Designing a minibinder against a transcriptional repressor

A protein surface that mixes long, positively charged side chains with nonpolar groups and exposed backbone poses a chemical problem: a binder must make up for the water it displaces from each. The target here, a transcriptional repressor from Candidatus Falkowbacteria, presents such a site to a helical minibinder of 78 residues.

Target sequence, possibly one domain of the protein: MEYVLRQYRDKQMRLTKVREALAEIFCQTERPLTVPEILVKLEQSNLRPNKTTVYRELEILIKNEILKEVYFNDDKKRYELDRDHHHHLVCKQCGEVIEIECDHSFELQVEAVAKKNNFVIETESLEFFGQCKNCV

Starting binder sequence: GPAFDSTEARALLAQVREVIRNSGNYSANEVQNAEHEIDYMKDKLLEFPDSPEAKQYFAALSEAYAQLDRILKAKQAQ

The binder's second helix supplies most of the starting interface, reaching the target's basic R14, K17, R19 and R56 and a patch around its V18 and P49. The third helix lies alongside. All structures and binding effects here are computed, not measured, and may be mistaken. Each variant is made from and compared with the working design, the best one so far.

What happens with D43Q/Y65F? The variant ranks lower than the starting design. On the binder's second helix, D43 forms salt bridges with target R14 and R19, whereas neutral Q43 rests against target P36 in a different binding orientation. On the third helix, Y65 grazes target K17 and F65 has no stable partner. Losing the acid may be what lets the binder shift.

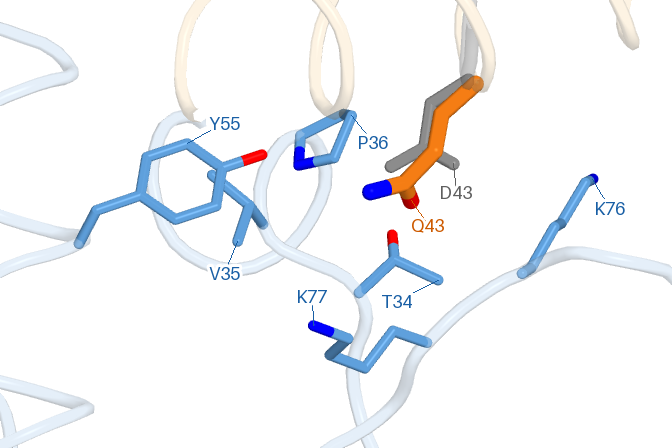
D43Q near target T34, V35, P36, Y55, K76 and K77, with the old binder laid onto the new pose, the old side chain gray, the new one orange and target residues blue. Throughout, dashed lines are the polar contacts of just the one model drawn; the description keeps to bonds found in a majority of the models.

How does Q32I/N33Q/D39E fare? It is strongly disfavored by the calculation, which finds no reliable way to seat it. Binder Q32 and N33 normally hydrogen-bond to the backbone of target R48 and N50, while binder D39 pairs with target R14. Isoleucine has no polar group to offer, and the other edits each add a carbon that may misplace one.

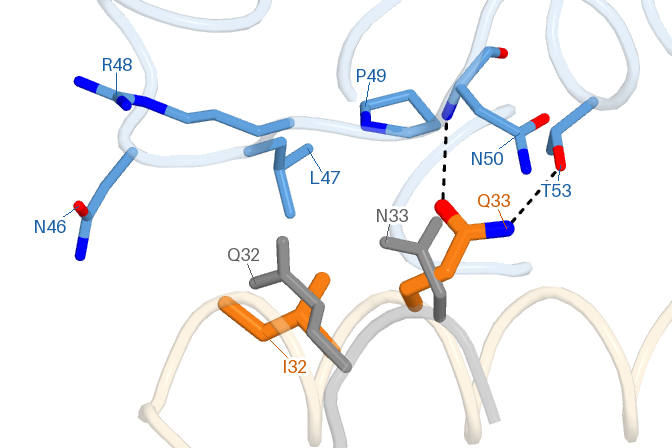
N33Q and Q32I beside target N46, L47, R48, P49, N50 and T53.

What does N33Y/Y40W/D43E do? It is predicted to weaken binding greatly. In the working design, N33 bonds to the backbone of target N50, Y40 lies against target R56, and D43 pairs with target R14 and R19. Every replacement is larger, so crowding is plausible, though the modelled complex is too uncertain to show it.

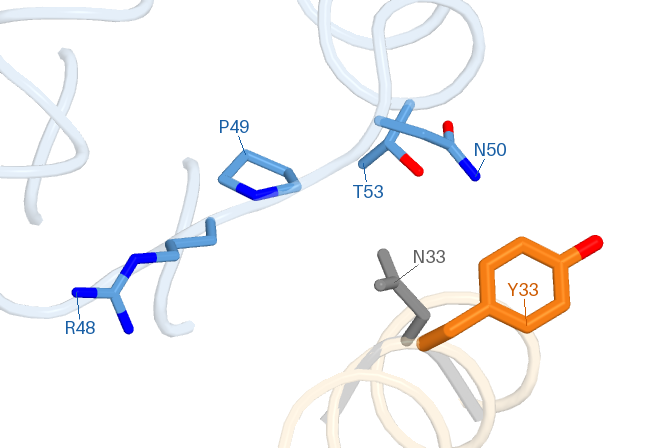
N33Y overlaid on the earlier pose, with target R48, P49, N50 and T53.

Where does D39S/Y40H/D69E rank? Far lower, and without a dependable binding mode. Serine cannot reproduce the salt bridge from binder D39 to target R14, and histidine offers target R56 a smaller ring than tyrosine does. On the third helix, D69E lengthens the acid that meets target K17. Any of these could contribute.

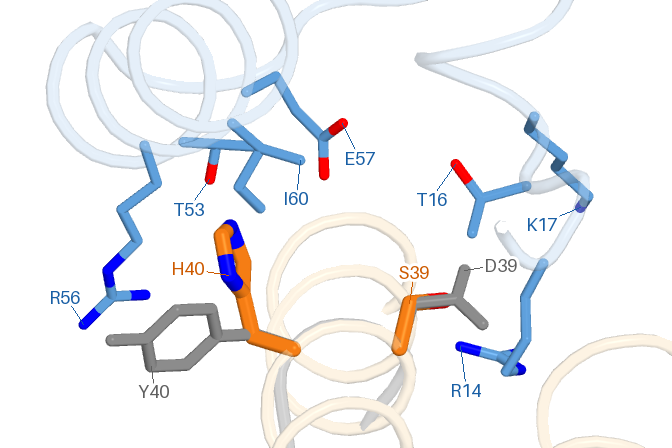
D39S and Y40H on the earlier pose, among target R14, T16, K17, T53, R56, E57 and I60.

What follows from M41Q/K42L/F58Y? This variant is expected to enhance affinity and becomes the working design. Binder K42 lies against target R14, putting like charges close together, and leucine keeps the contact without the charge. Relief of that repulsion is a reasonable explanation, although the edits are not tested separately. Before and after, binder position 41 has no lasting target contact and position 58 only brushes target R14.

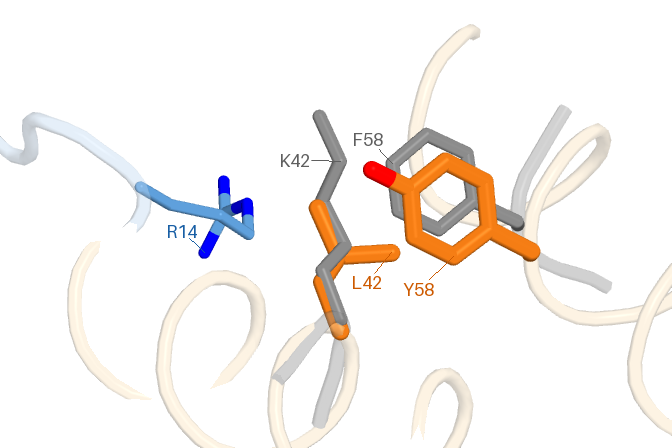
K42L and F58Y beside target R14.

How does Q32H/L42E/L72G compare? It underperforms badly in silico, and its placement is unresolved. In the working design, Q32 now only skims target N46, L47 and R48, L42 leans on target R14, and L72 grazes target K17. An acid next to arginine looks attractive, but it replaces a nonpolar contact, and glycine may also loosen the binder's third helix.

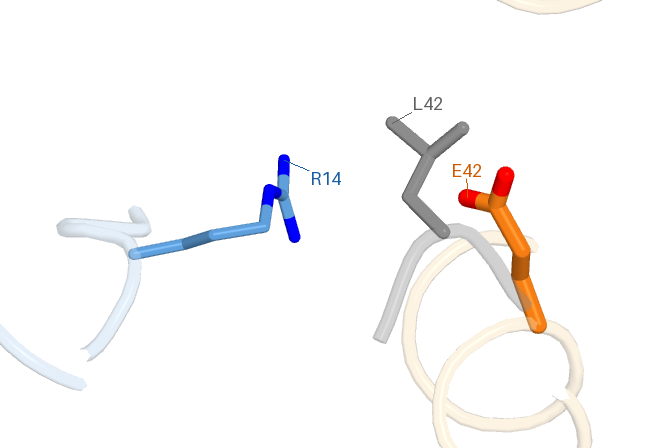
L42E overlaid on the earlier pose, next to target R14.

What is the effect of H36Q/D43Y/Y58I? The calculation disfavors it heavily and yields no trustworthy complex. The edits remove the H36 ring that sits against target V18, P49 and T53, the D43 charge that meets target R14 and R19, and the Y58 ring at the fringe of the site. Shape and charge matching probably both suffer.

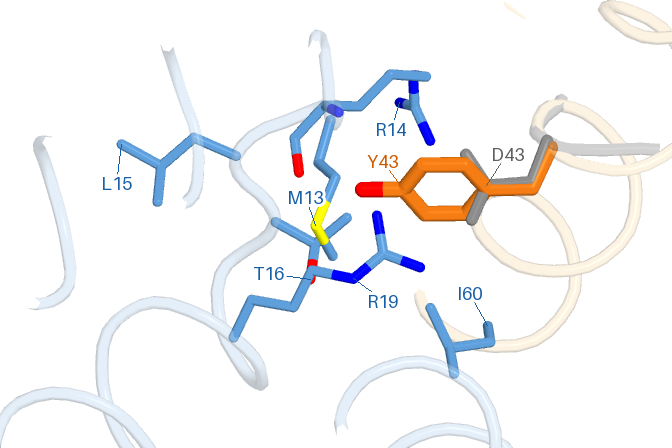
D43Y on the earlier pose, with target M13, R14, L15, T16, R19 and I60.

And E37L/L72F? This pair is expected to reduce affinity sharply. Binder E37 makes a salt bridge with target R56 that leucine cannot form, while binder L72 has only a glancing contact with target K17. The missing acid is the simpler explanation, but without a credible structure the added bulk cannot be excluded.

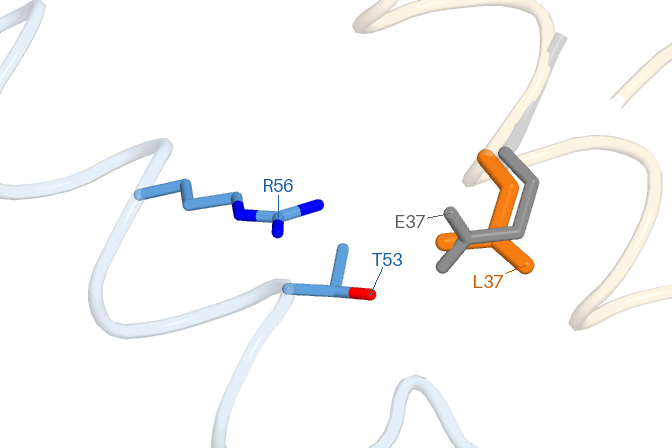
E37L beside target T53 and R56.

What comes of H36F/D43W? It ranks lower. Binder F36 keeps histidine's contacts with target V18, P49 and T53 and adds target L47. Binder W43 lies against target I60, giving up the salt bridges to target R14 and R19 while removing an acid near target E57. Elsewhere, binder N33 gains a hydrogen bond to the backbone of target R48 and binder Y40 reaches target I60, but binder D39 loses its backbone hydrogen bond to target R14. The polar losses seem to outweigh the gains.

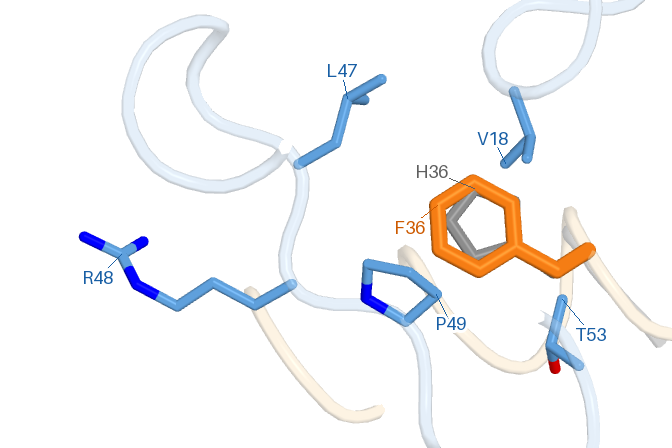
H36F among target V18, L47, R48, P49 and T53.

How does the design respond to E35W/Y40S? Binding is predicted to weaken markedly, and no clear arrangement emerges. Tryptophan puts a large neutral ring where binder E35 pairs with target K17, and serine removes the binder ring that rests on target R56. Each basic residue probably loses a suitable partner.

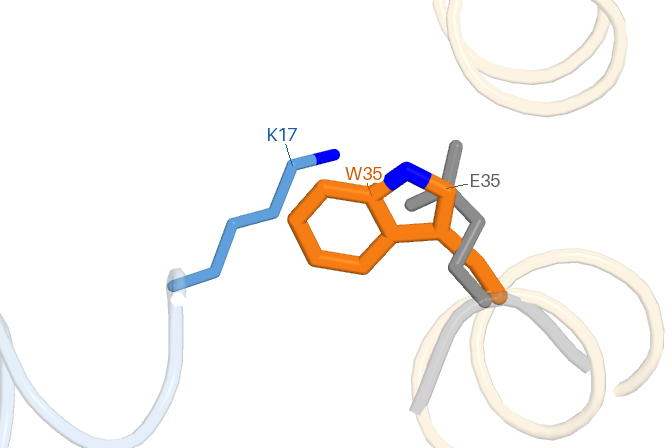
E35W overlaid on the earlier pose, beside target K17.

What about E35K/L42R? It ranks far below the working design. Lysine reverses the charge that pairs with target K17, and arginine replaces the neutral leucine touching target R14. Repulsion at both places is a natural inference, though the variant cannot be positioned with any certainty.

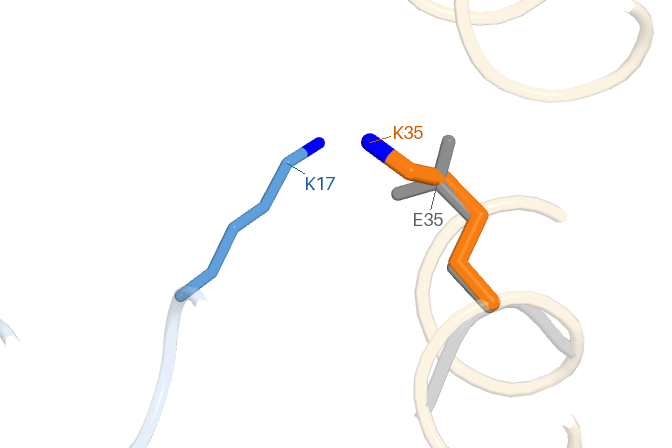
E35K on the earlier pose, near target K17.

What does Q32V/D43T change? The variant underperforms by a wide margin in silico, with no settled binding geometry. Binder Q32 has only light contact with target N46, L47 and R48, whereas threonine at binder position 43 forfeits the charge facing target R14 and R19. Both new side chains also branch close to the backbone, which tends to suit helices poorly.

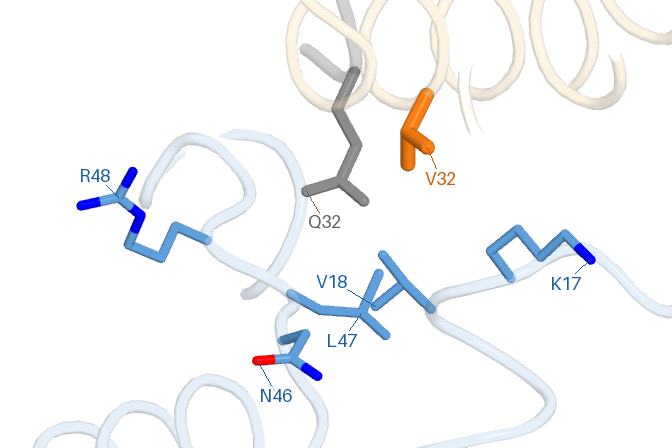
Q32V with target K17, V18, N46, L47 and R48.

How does E37R/Y65N/L72Y turn out? A large reduction in affinity is expected. E37R turns the binder's acidic partner for target R56 into another arginine, and the other edits alter third-helix residues that just reach target K17. Charge reversal is a likely cause, but the predicted structure is too doubtful to confirm it.

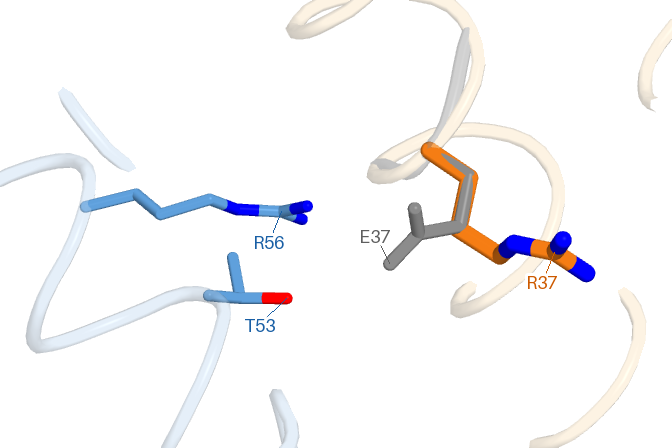
E37R overlaid on the earlier pose, with target T53 and R56.

Where does L46V/Q76R stand? It is disfavored by the calculation. Binder L46 rests against target R14, and the shorter valine loses that contact. Binder Q76 only brushes target N46, whereas R76 hydrogen-bonds to its backbone, and binder N29 now meets target R48. These additions apparently fail to repay the lost packing, or the extra positive charge has its own cost.

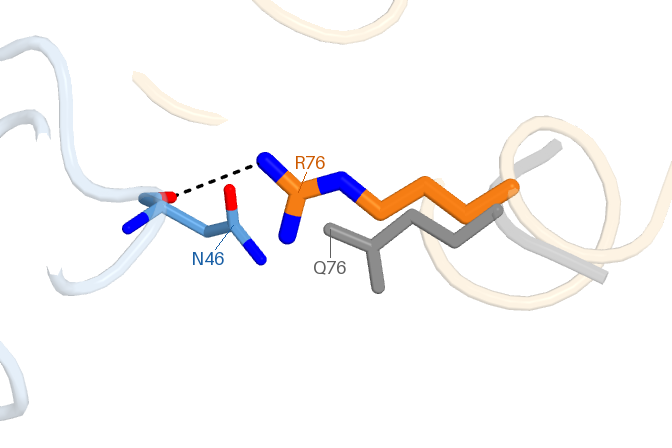
Q76R beside target N46.

What results from Y40F/D43A/Y58H? It ranks much lower, and its contacts cannot be read reliably. Phenylalanine keeps a ring for target R56 but drops the hydroxyl, and Y58H alters a marginal contact with target R14. D43A, which deletes the acid serving target R14 and R19, is the most drastic edit and the main suspect.

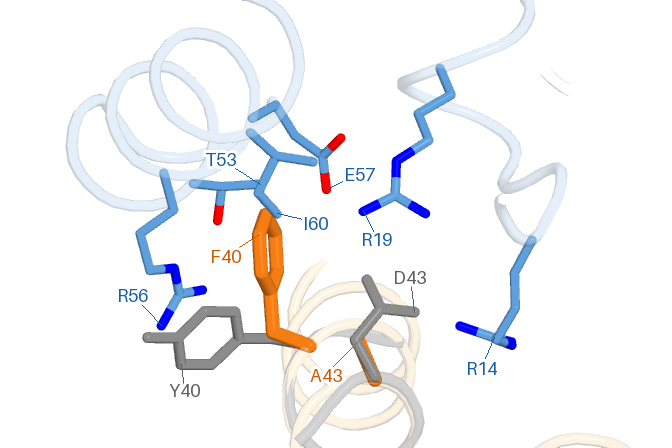
D43A and Y40F on the earlier pose, among target R14, R19, T53, R56, E57 and I60.

How does E35Q/H36R/E37D perform? It is predicted to weaken binding severely, leaving no convincing complex. The edits neutralize the binder's E35 opposite target K17, put a long cation where histidine meets target V18, P49 and T53, and shorten the acid reaching target R56. A less negative helix probably suits this basic surface poorly.

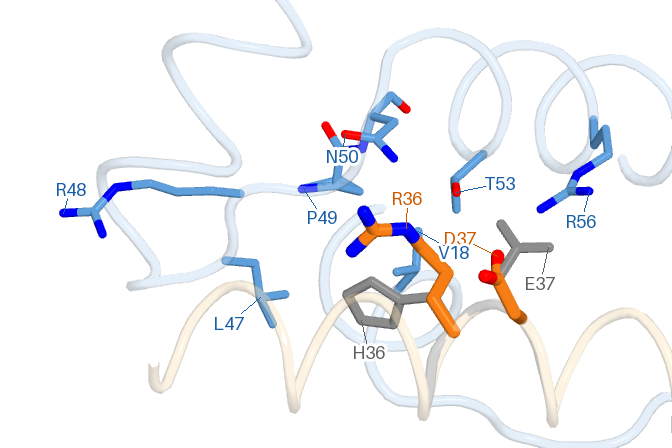
H36R and E37D on the earlier pose, with target V18, L47, R48, P49, N50, T53 and R56.

What difference does L42V/D43N make? The calculation strongly disfavors the pair and cannot place the binder securely. Valine has less reach than leucine toward target R14. Asparagine is about the size of aspartate but cannot form its salt bridges with target R14 and R19. Even modest edits may be costly when they converge on the same arginine.

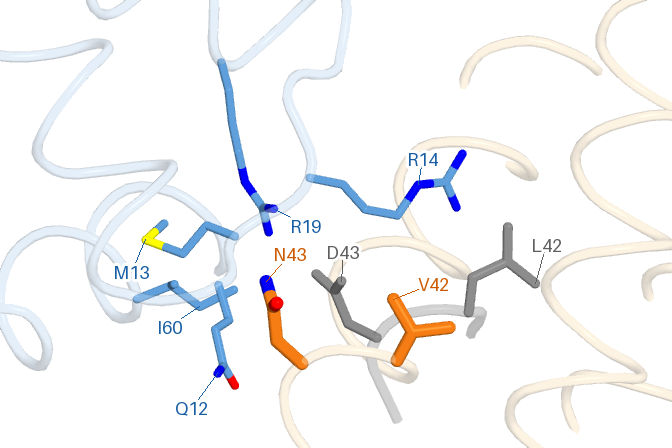
D43N and L42V near target Q12, M13, R14, R19 and I60.

What happens with S27T/H36F? It ranks far higher and becomes the working design. Binder position 27 lies in a loop and has no persistent target contact as serine or threonine. Binder F36 retains histidine's contacts with target V18, P49 and T53 and extends to target L47, while binder N33 gains a hydrogen bond to the backbone of target R48. A larger, less polar ring plausibly suits this mostly nonpolar patch, though S27T may contribute indirectly. The same phenylalanine appears in H36F/D43W, which suggests that D43W was the liability there.

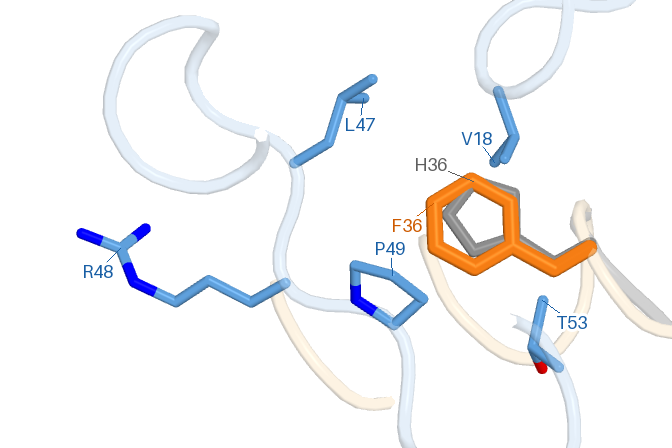
H36F with target V18, L47, R48, P49 and T53.

The best design overall carries S27T/H36F/M41Q/K42L/F58Y. It far outperforms the starting design in silico, and its interface is predicted with confidence.

Final binder sequence: GPAFDSTEARALLAQVREVIRNSGNYTANEVQNAEFEIDYQLDKLLEFPDSPEAKQYYAALSEAYAQLDRILKAKQAQ

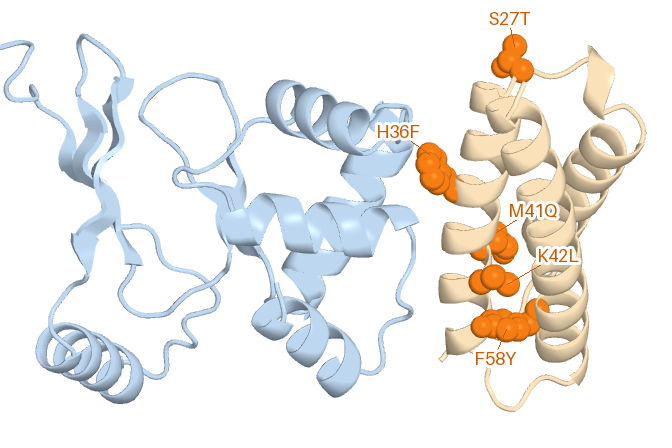
The whole final complex, with the target pale blue, the binder pale orange and side chains that differ from the start as orange spheres.

The predictions favor a binder that meets this target's basic residues with acids: E35 and D69 for target K17, E37 for target R56, D39 for target R14, and D43 for target R14 and R19. Every variant that replaces D43 ranks lower, even with glutamate, although each carries other edits too.

Around those acids, the favored side chains are nonpolar or aromatic. Leucines at binder positions 42 and 46 lie against target R14, binder Y40 covers target R56 and I60, and phenylalanine at binder position 36 fits the patch of target V18, L47, P49 and T53. Binder Q32 and N33 supply polar groups for hydrogen bonds to the target's loop backbone at N46, R48 and N50.

The calculations argue against positive charges facing the target's arginines and lysine, against removing or resizing the paired acids, and against trimming the leucines beside target R14. Because edits always come in groups, these preferences are inferred from patterns. Both predicted gains leave the salt bridges intact and make an existing contact less polar.